Designing a minibinder for the replication terminator protein

The target is the replication terminator protein from Eubacteriales, possibly a single domain of it: MALNIDLENFAGGELAEKFEDAMEKVIANMMDPNTPYKNKRKITINLSLEQNEDRSDVAIDCVVKTTLAPVKSATTRMSIGKDLLTGELFAEEYGSAIRGQARMEDYADEKGNYSIEQKKEASQQIIY

The starting binder is: NTVYEPVVEVSSGSTSLTLTIEIDAHLEPAGESDDSPAELHRRLVRRIRRALRRAYRRALRLRRPFLIRALAYLAARNN

Structure prediction before any mutation:
């Protein structure tokens, strides 16, 4: 960061350093495909000066906070069932293709005479 | 495309001064404006200088010696 204002020199450059660190974290979070694309990220910098009662000292405090988008994709996918019965994996998420779009596969399962009309719900058990 | 929305505020009490900078960052689909880090830097500098100058003038009007010195220190060299 090449700020040429006195804030860059303030506190020996510590403010500028903290800002650069926060920017790196925010940019990395925005580029991380495991975070929500549209969430806003935020950097908050508070630079506080507080005088003591005697006016002999000034306390200077610089706080940099970041608010990043959470990493969330892995947990959503891991609610896979327990398909130890057949050894095949089910997609257990909501809206997995089993429920929300029982379409071509359920009807075009080729063998498909049995369950299709009623076994549509049991197409998940087409263990075959 | 990256978009930054910076906000700079200065608040003060009788013996304290706080400069707050909040920067919201988000991605937009291509075709929207694209803020570069250099553009963000320039906007921050302008907004910080403006906020500090305003607070400094207020401190002069209210005759607050601590705030006048603190704000002058923070605003020095805004050439």
């Amino acid at each position: 960061m090449a700020l040429n204002i006195d804030l860059e020199n303030f506190a020996g450059g510590e403010l500028a350093e903290k800002f650069e660190d926060a920017m790196e974290k925010v940019i990395a979070n925005m580029m991380d495909p495991n975070t929500p694309y549209k969430n806003k990220r935020k950097i908050t910098i508070n630079l506080s000066l507080e005088q003591n009662e005697d006016r002999s000292d000034v306390a200077i405090d610089c706080v940099v906070k970041t608010t990043l988008a959470p990493v969330k994709s892995a947990t959503t996918r891991m609610s896979i069932g327990k398909d130890l019965l057949t050894g095949e994996l089910f997609a257990e998420e909501y809206g997995s293709a089993i429920r929300g779009q029982a379409r071509m596969e359920d009807y075009a399962d080729e063998k498909g005479n049995y369950s299709i009309e009623q076994k549509k719900e049991a197409s998940q058990q087409i263990i075959y | 495309n990256t978009v930054y929305e910076p906000v700079v505020e200065v608040s003060s009490g009788s013996t304290s001064l706080t400069l707050t900078i909040e920067i919201d960052a988000h991605l937009e689909p291509a075709g929207e404006s694209d803020d570069s880090p250099a553009e963000l830097h320039r906007r921050l500098v302008r907004r910080i200088r403006r906020a500090l100058r305003r607070a400094y003038r207020r401190a002069l009007r209210l005759r607050r010696p601590f705030l006048i010195r603190a704000l002058a220190y923070l605003a020095a060299r805004n050439n």

No affinities were measured here, and every structure and binding outcome is a computed prediction.

What is the expected effect of T15A/L27I/Y73R on binding, compared with the incumbent (the best design so far, here the starting one)?

Result: Likely impaired, so the incumbent stays. Binder position 15, in a loop, keeps its backbone hydrogen bond to target Q51, and helix residue R73 only grazes target V58. On the binder's second strand, I27 still meets target M30 but loses Y37, while binder E5 loses its salt bridge to target K40. Either loss could contribute.

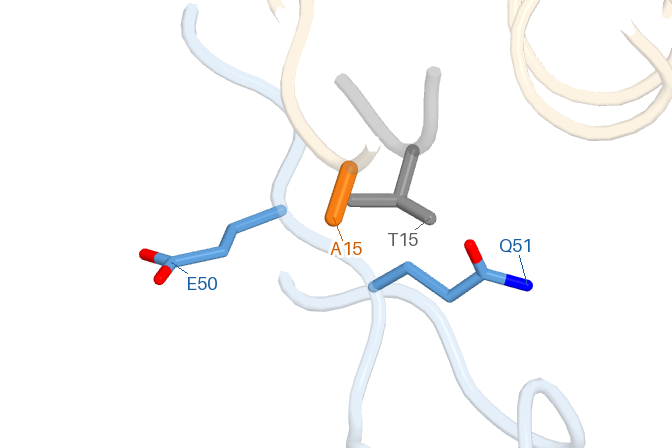
T15A near target E50 and Q51, with the old side chain gray, the new one orange and target residues blue. Throughout, dashed lines are the polar contacts of just the one model drawn; a bond that most other predictions lack is treated as absent in the text.

Is E5K/I21M/H41Y favourable or unfavourable for predicted binding?

Result: Strongly unfavourable, with no reliable bound structure. E5K puts a positive charge where the binder paired with target K40, and I21M alters a strand residue resting on target I45. Helix residue H41 had no stable contact. Charge repulsion is plausible, but the substitutions cannot be separated.

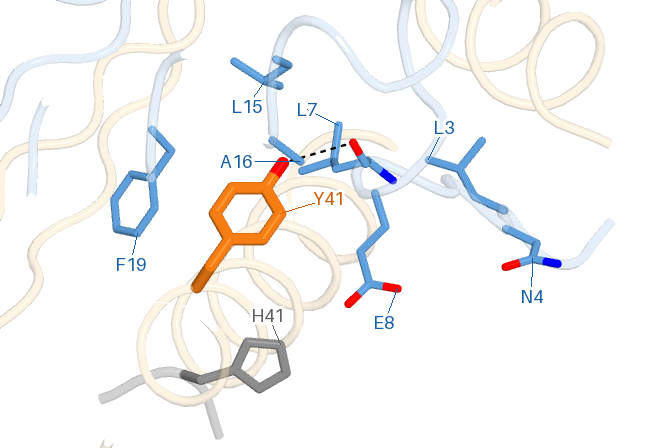
H41Y with target L3, L7, L15 and F19.

Can the I21H/I48A mutant out-bind the incumbent?

Result: Yes, by a wide predicted margin, and it becomes the incumbent. Binder H21 keeps the backbone bond to target I45 but gives up side-chain packing there. The binder settles differently: helix position 48, which only brushed target I5 and L7, now lies against target I27. Binder E22 gains a salt bridge to target K42 and binder L27 reaches target M31, though E5's salt bridge goes. The new seating probably explains the gain, with neither substitution tested alone.

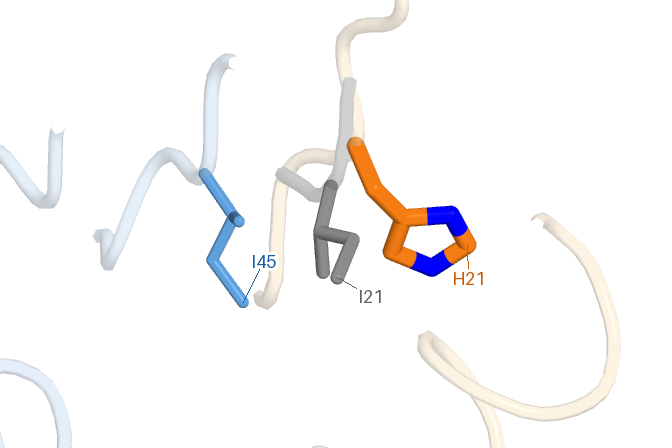
I21H beside target I45.

Is predicted binding worse or better with L27M/I68Y?

Result: Much worse. Binder L27 lay against target M30 and M31, whereas methionine finds no lasting contact. In the helix, Y68 touches target L3 just as isoleucine did. Losing the hydrophobic contact at the strand's end seems the likelier cost.

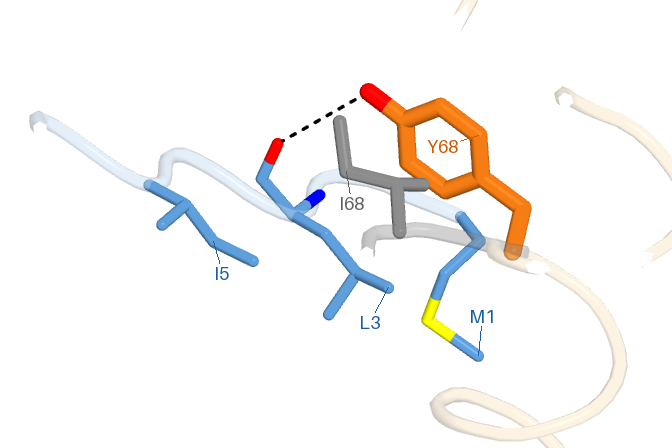
I68Y with target M1, L3 and I5.

How is E22D/R64W expected to compare with the incumbent?

Result: Likely much weaker. The shorter D22 hydrogen-bonds to target T44 but no longer forms a salt bridge with K42. In the binder's helix, W64 spreads over target I5, L7 and F10, yet sacrifices arginine's hydrogen bond to the I5 backbone. The added hydrophobic contact apparently cannot repay the lost polar ones.

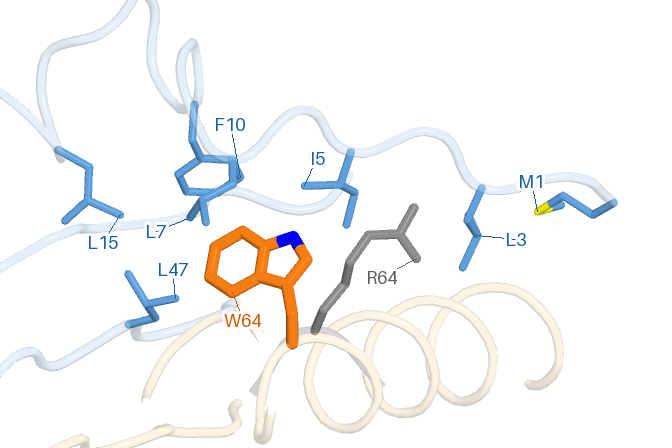
R64W among target I5, L7 and F10.

Does D24L/A48I help or hurt predicted binding?

Result: It hurts greatly, leaving the binder's placement uncertain. Binder D24 only skimmed target R41 and K42, and A48 sat against target I27. Leucine may suit that basic stretch of the target poorly, but the old contacts do not settle the cause.

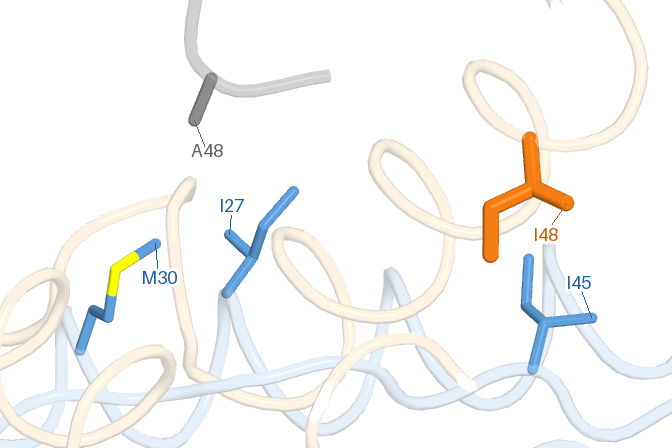
A48I, overlaid on the earlier pose, with target I27, M30 and I45.

Could D24S/I68M bind more tightly than the incumbent?

Result: No, the prediction is a tie, and the incumbent stays. Binder S24 rests against target K40, and M68 preserves the contact with target L3. Elsewhere, binder E9 gains a salt bridge to target K40 while binder T15 loses its backbone bond to target Q51. Position 24 seems not to need a negative charge.

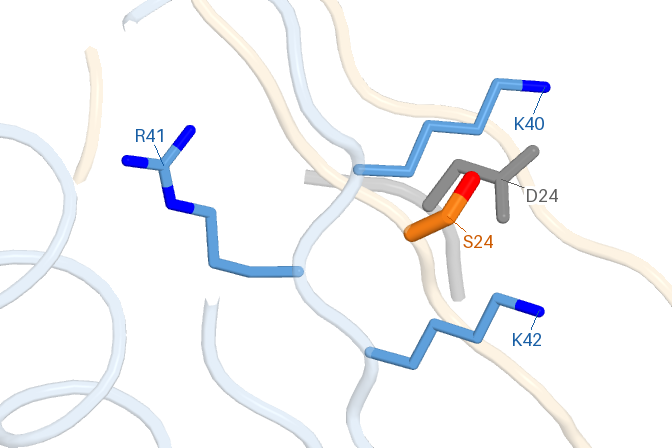
D24S beside target K40, R41 and K42.

With E22D/Y56E, is modelled binding worse or better?

Result: Far worse, and no convincing complex emerges. The binder's partner for target K42 is shortened again, while helix residue Y56, which covered target F19 and I45, becomes an acid. Placing a charge against that hydrophobic surface is probably costly.

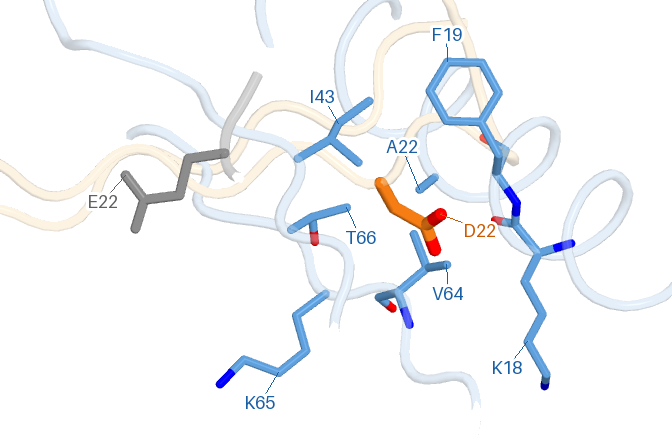
E22D, overlaid on the earlier pose, with target K18, F19, I43 and K65.

What binding outcome should we expect from R53K/R64Q?

Result: Likely far below the incumbent. Both positions are in the binder's helix. K53 still touches target M23 but loses arginine's salt bridge to E20, whereas Q64 retains both the bond to the target I5 backbone and the packing on L7. Binder A25 also leaves target M30 and R41. The missing salt bridge is a suspect, since lysine lacks arginine's reach and broad charged tip.

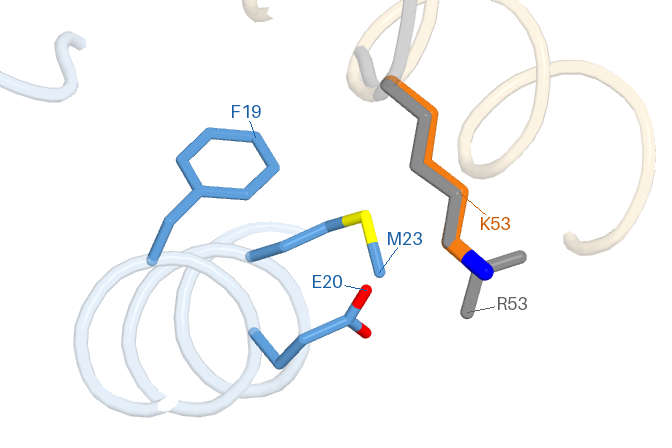
R53K with target F19, E20 and M23.

Is I23A/L60S/R77Q predicted to be favourable or unfavourable?

Result: Very unfavourable, with no trustworthy docking. Binder I23 paired through its backbone with target I43, L60 lay on target L7 and E8, and R77 hydrogen-bonded to target Q51. Trimming hydrophobic side chains from both strand and helix may outweigh any relief from removing R77's charge near target R55.

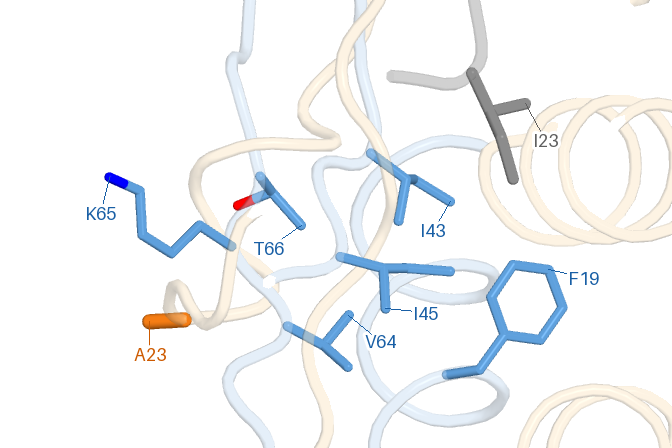
I23A, overlaid on the earlier pose, with target F19, I43 and I45.

Can L27V/L67F beat the incumbent?

Result: No, it is predicted to fall short. Helix residue F67 extends leucine's contacts with target I5 and L49 to L7, F10, L47 and I60. However, the shorter V27 keeps only target M30, and binder L44 also loses target M31. Broader packing at one end may not make up for a looser grip at the other.

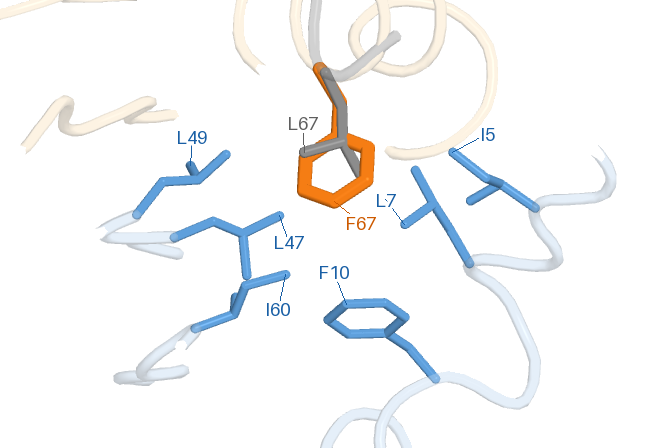
L67F among target I5, L7, F10, L47, L49 and I60.

Is binding expected to be worse or better with L27Y/Y56F/L71N?

Result: Much worse, with no dependable binding mode. Binder L27, which met target M30 and M31, becomes bulkier, and Y56 loses its hydroxyl near target F19 and I45. Helix residue L71 turns polar where it faced target L3, L49 and V58. Any of these could be responsible.

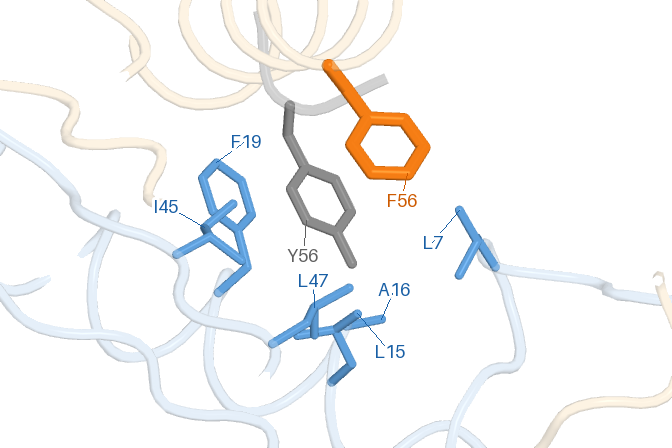
Y56F, overlaid on the earlier pose, with target L7, F19, I45 and L47.

Where is S16Y/I23Y expected to stand against the incumbent?

Result: Likely far behind. Binder loop residue 16, once barely in reach of target L49, now lies on S48. Y23 packs against target F19 and I43, but its backbone partner switches from I43 to R41. Binder T15, L17 and L19 likewise move their backbone bonds two residues along the target strand. The bulky rings may force this slip into a poorer register.

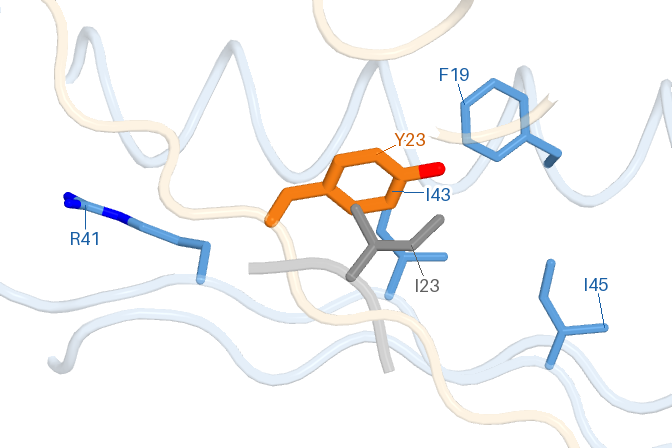
I23Y with target F19, R41, I43 and I45.

Is G13M/V45I/L52S favourable for modelled binding?

Result: Heavily unfavourable, and the complex cannot be placed with confidence. G13, on the binder's first strand, had no regular partner. In the binder's helix, V45 met target I27 and M31, and L52 met target M23 and I27. Serine probably leaves that hydrophobic patch poorly covered, though the other changes may add to the cost.

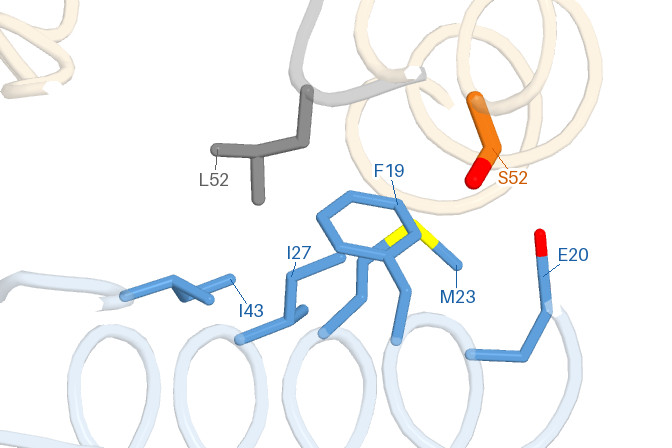
L52S, overlaid on the earlier pose, with target F19, M23 and I27.

Can the L17D/A48I/L74M mutant outdo the incumbent?

Result: Yes, it is predicted to bind better, and becomes the incumbent. Binder D17 keeps the backbone bond to target L49, and helix residue M74 keeps leucine's contacts with target L49, Q51 and V58. Restored I48 covers target M30 as well as I27. Binder Y4, D24 and H26 gain contacts with target Y37, K40 and K38, respectively. Fuller packing may help, though the credit is shared. Since A48I works here, its earlier poor showing probably depended on D24L.

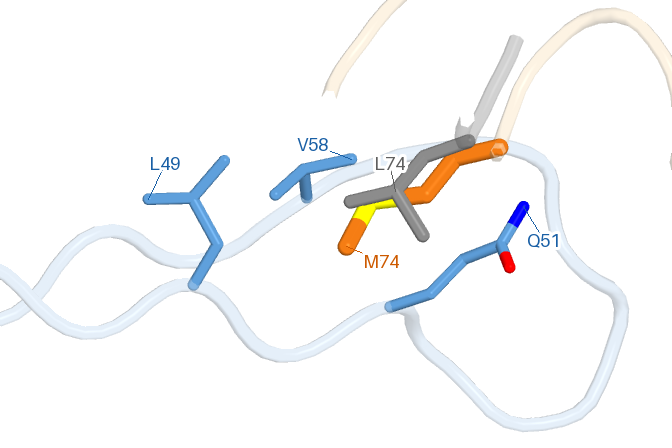
L74M against target L49, Q51 and V58.

Does L44S/L60F make predicted binding worse or better?

Result: Neither; it is about unchanged, and the incumbent stays. In the binder's helix, S44 still touches target M31, while F60 packs among target L7, L15, I45 and L47, where leucine scarcely reached L7. But binder R63 loses target F10, and binder F66 loses target L49. The gains and losses seem to cancel.

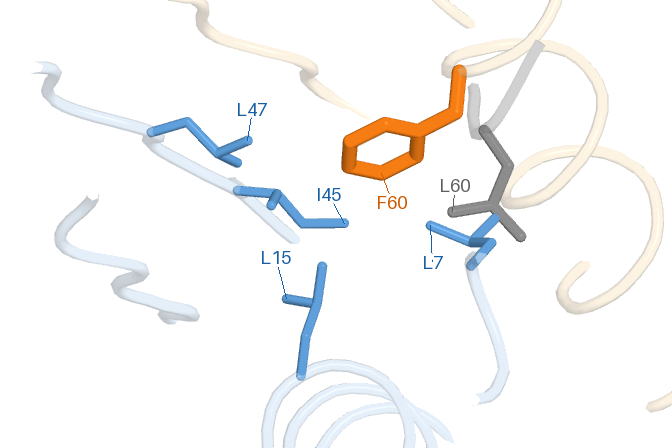
L60F among target L7, L15, I45 and L47.

What is the expected outcome for D17A/H26R/R63I?

Result: Likely impaired. Binder A17 retains the backbone bond to target L49. Strand residue 26 leaves target K38 and brings its new positive charge close to K40. Helix residue I63 still touches target L7 but loses arginine's bond to that backbone and its packing on F10 and L47. Repulsion and lost anchoring may both count, despite a new salt bridge from binder D24 to target K40.

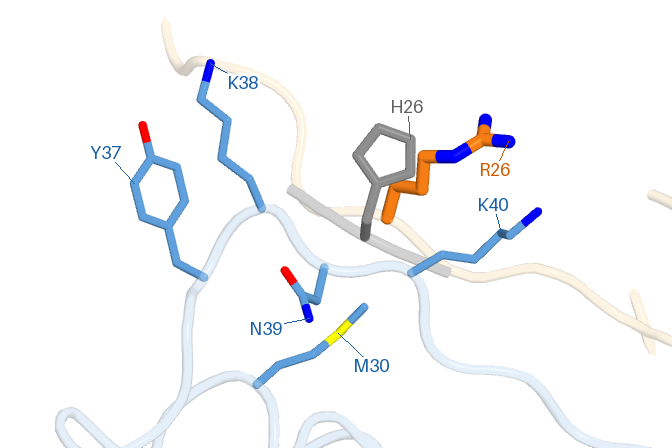
H26R with target Y37, K38 and K40.

Is I48F/R53M/L67K favourable or unfavourable in the prediction?

Result: Sharply unfavourable, and the binder adopts another pose. F48 moves from target I27 and M30 to L7, I45 and L47. M53 gives up the salt bridge to target E20 and lands on L3, while K67 leaves target L49 for E50. Added bulk, a lost charge and a lysine on a hydrophobic face could each unseat the helix.

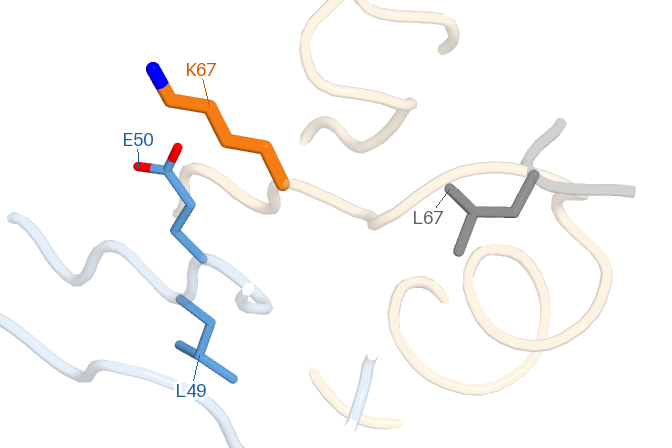
L67K with target L49 and E50, the old binder overlaid on the new pose.

The best design overall carries L17D/I21H/L74M, with position 48 back at isoleucine, and is predicted to bind far better than the start: NTVYEPVVEVSSGSTSDTLTHEIDAHLEPAGESDDSPAELHRRLVRRIRRALRRAYRRALRLRRPFLIRALAYMAARNN

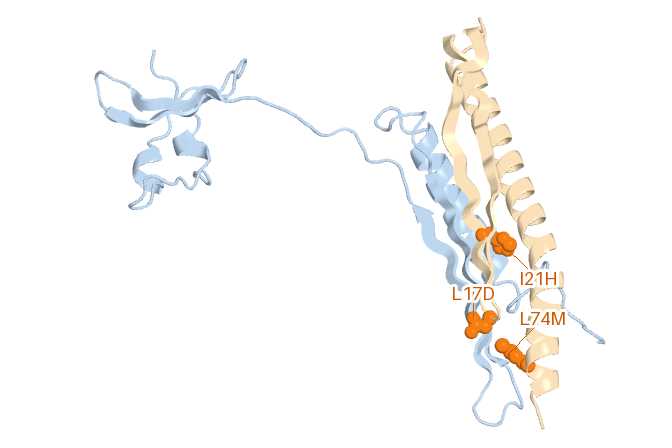
The final complex, with the target pale blue, the binder pale orange and side chains that differ from the start as orange spheres.

What, then, does this target want? The predictions favour a binder strand paired in register, with positions 17, 19, 21, 23 and 25 bonding through their backbones to target L49, L47, I45, I43 and R41. On that strand they favour histidine at 21, isoleucine at 23, glutamate at 22 to reach target K42, and leucine at 27 against target M30 and Y37.

Along the helix, they favour aliphatic side chains at 45, 48 and 52 over target M23, I27, M30 and M31, tyrosine at 56 over target F19 and I45, and leucine or methionine at 67, 71 and 74 around target L49. Arginine suits 53, pairing with target E20, and 63 and 64, lying along target L7.

They disfavour shortening E22, replacing L27, adding positive charge near target K40, and putting polar residues on the helix's main hydrophobic contacts. Aromatic substitutions that add contacts bring no predicted gain in these mutants. Because the substitutions always came in groups, each single-position preference remains an inference.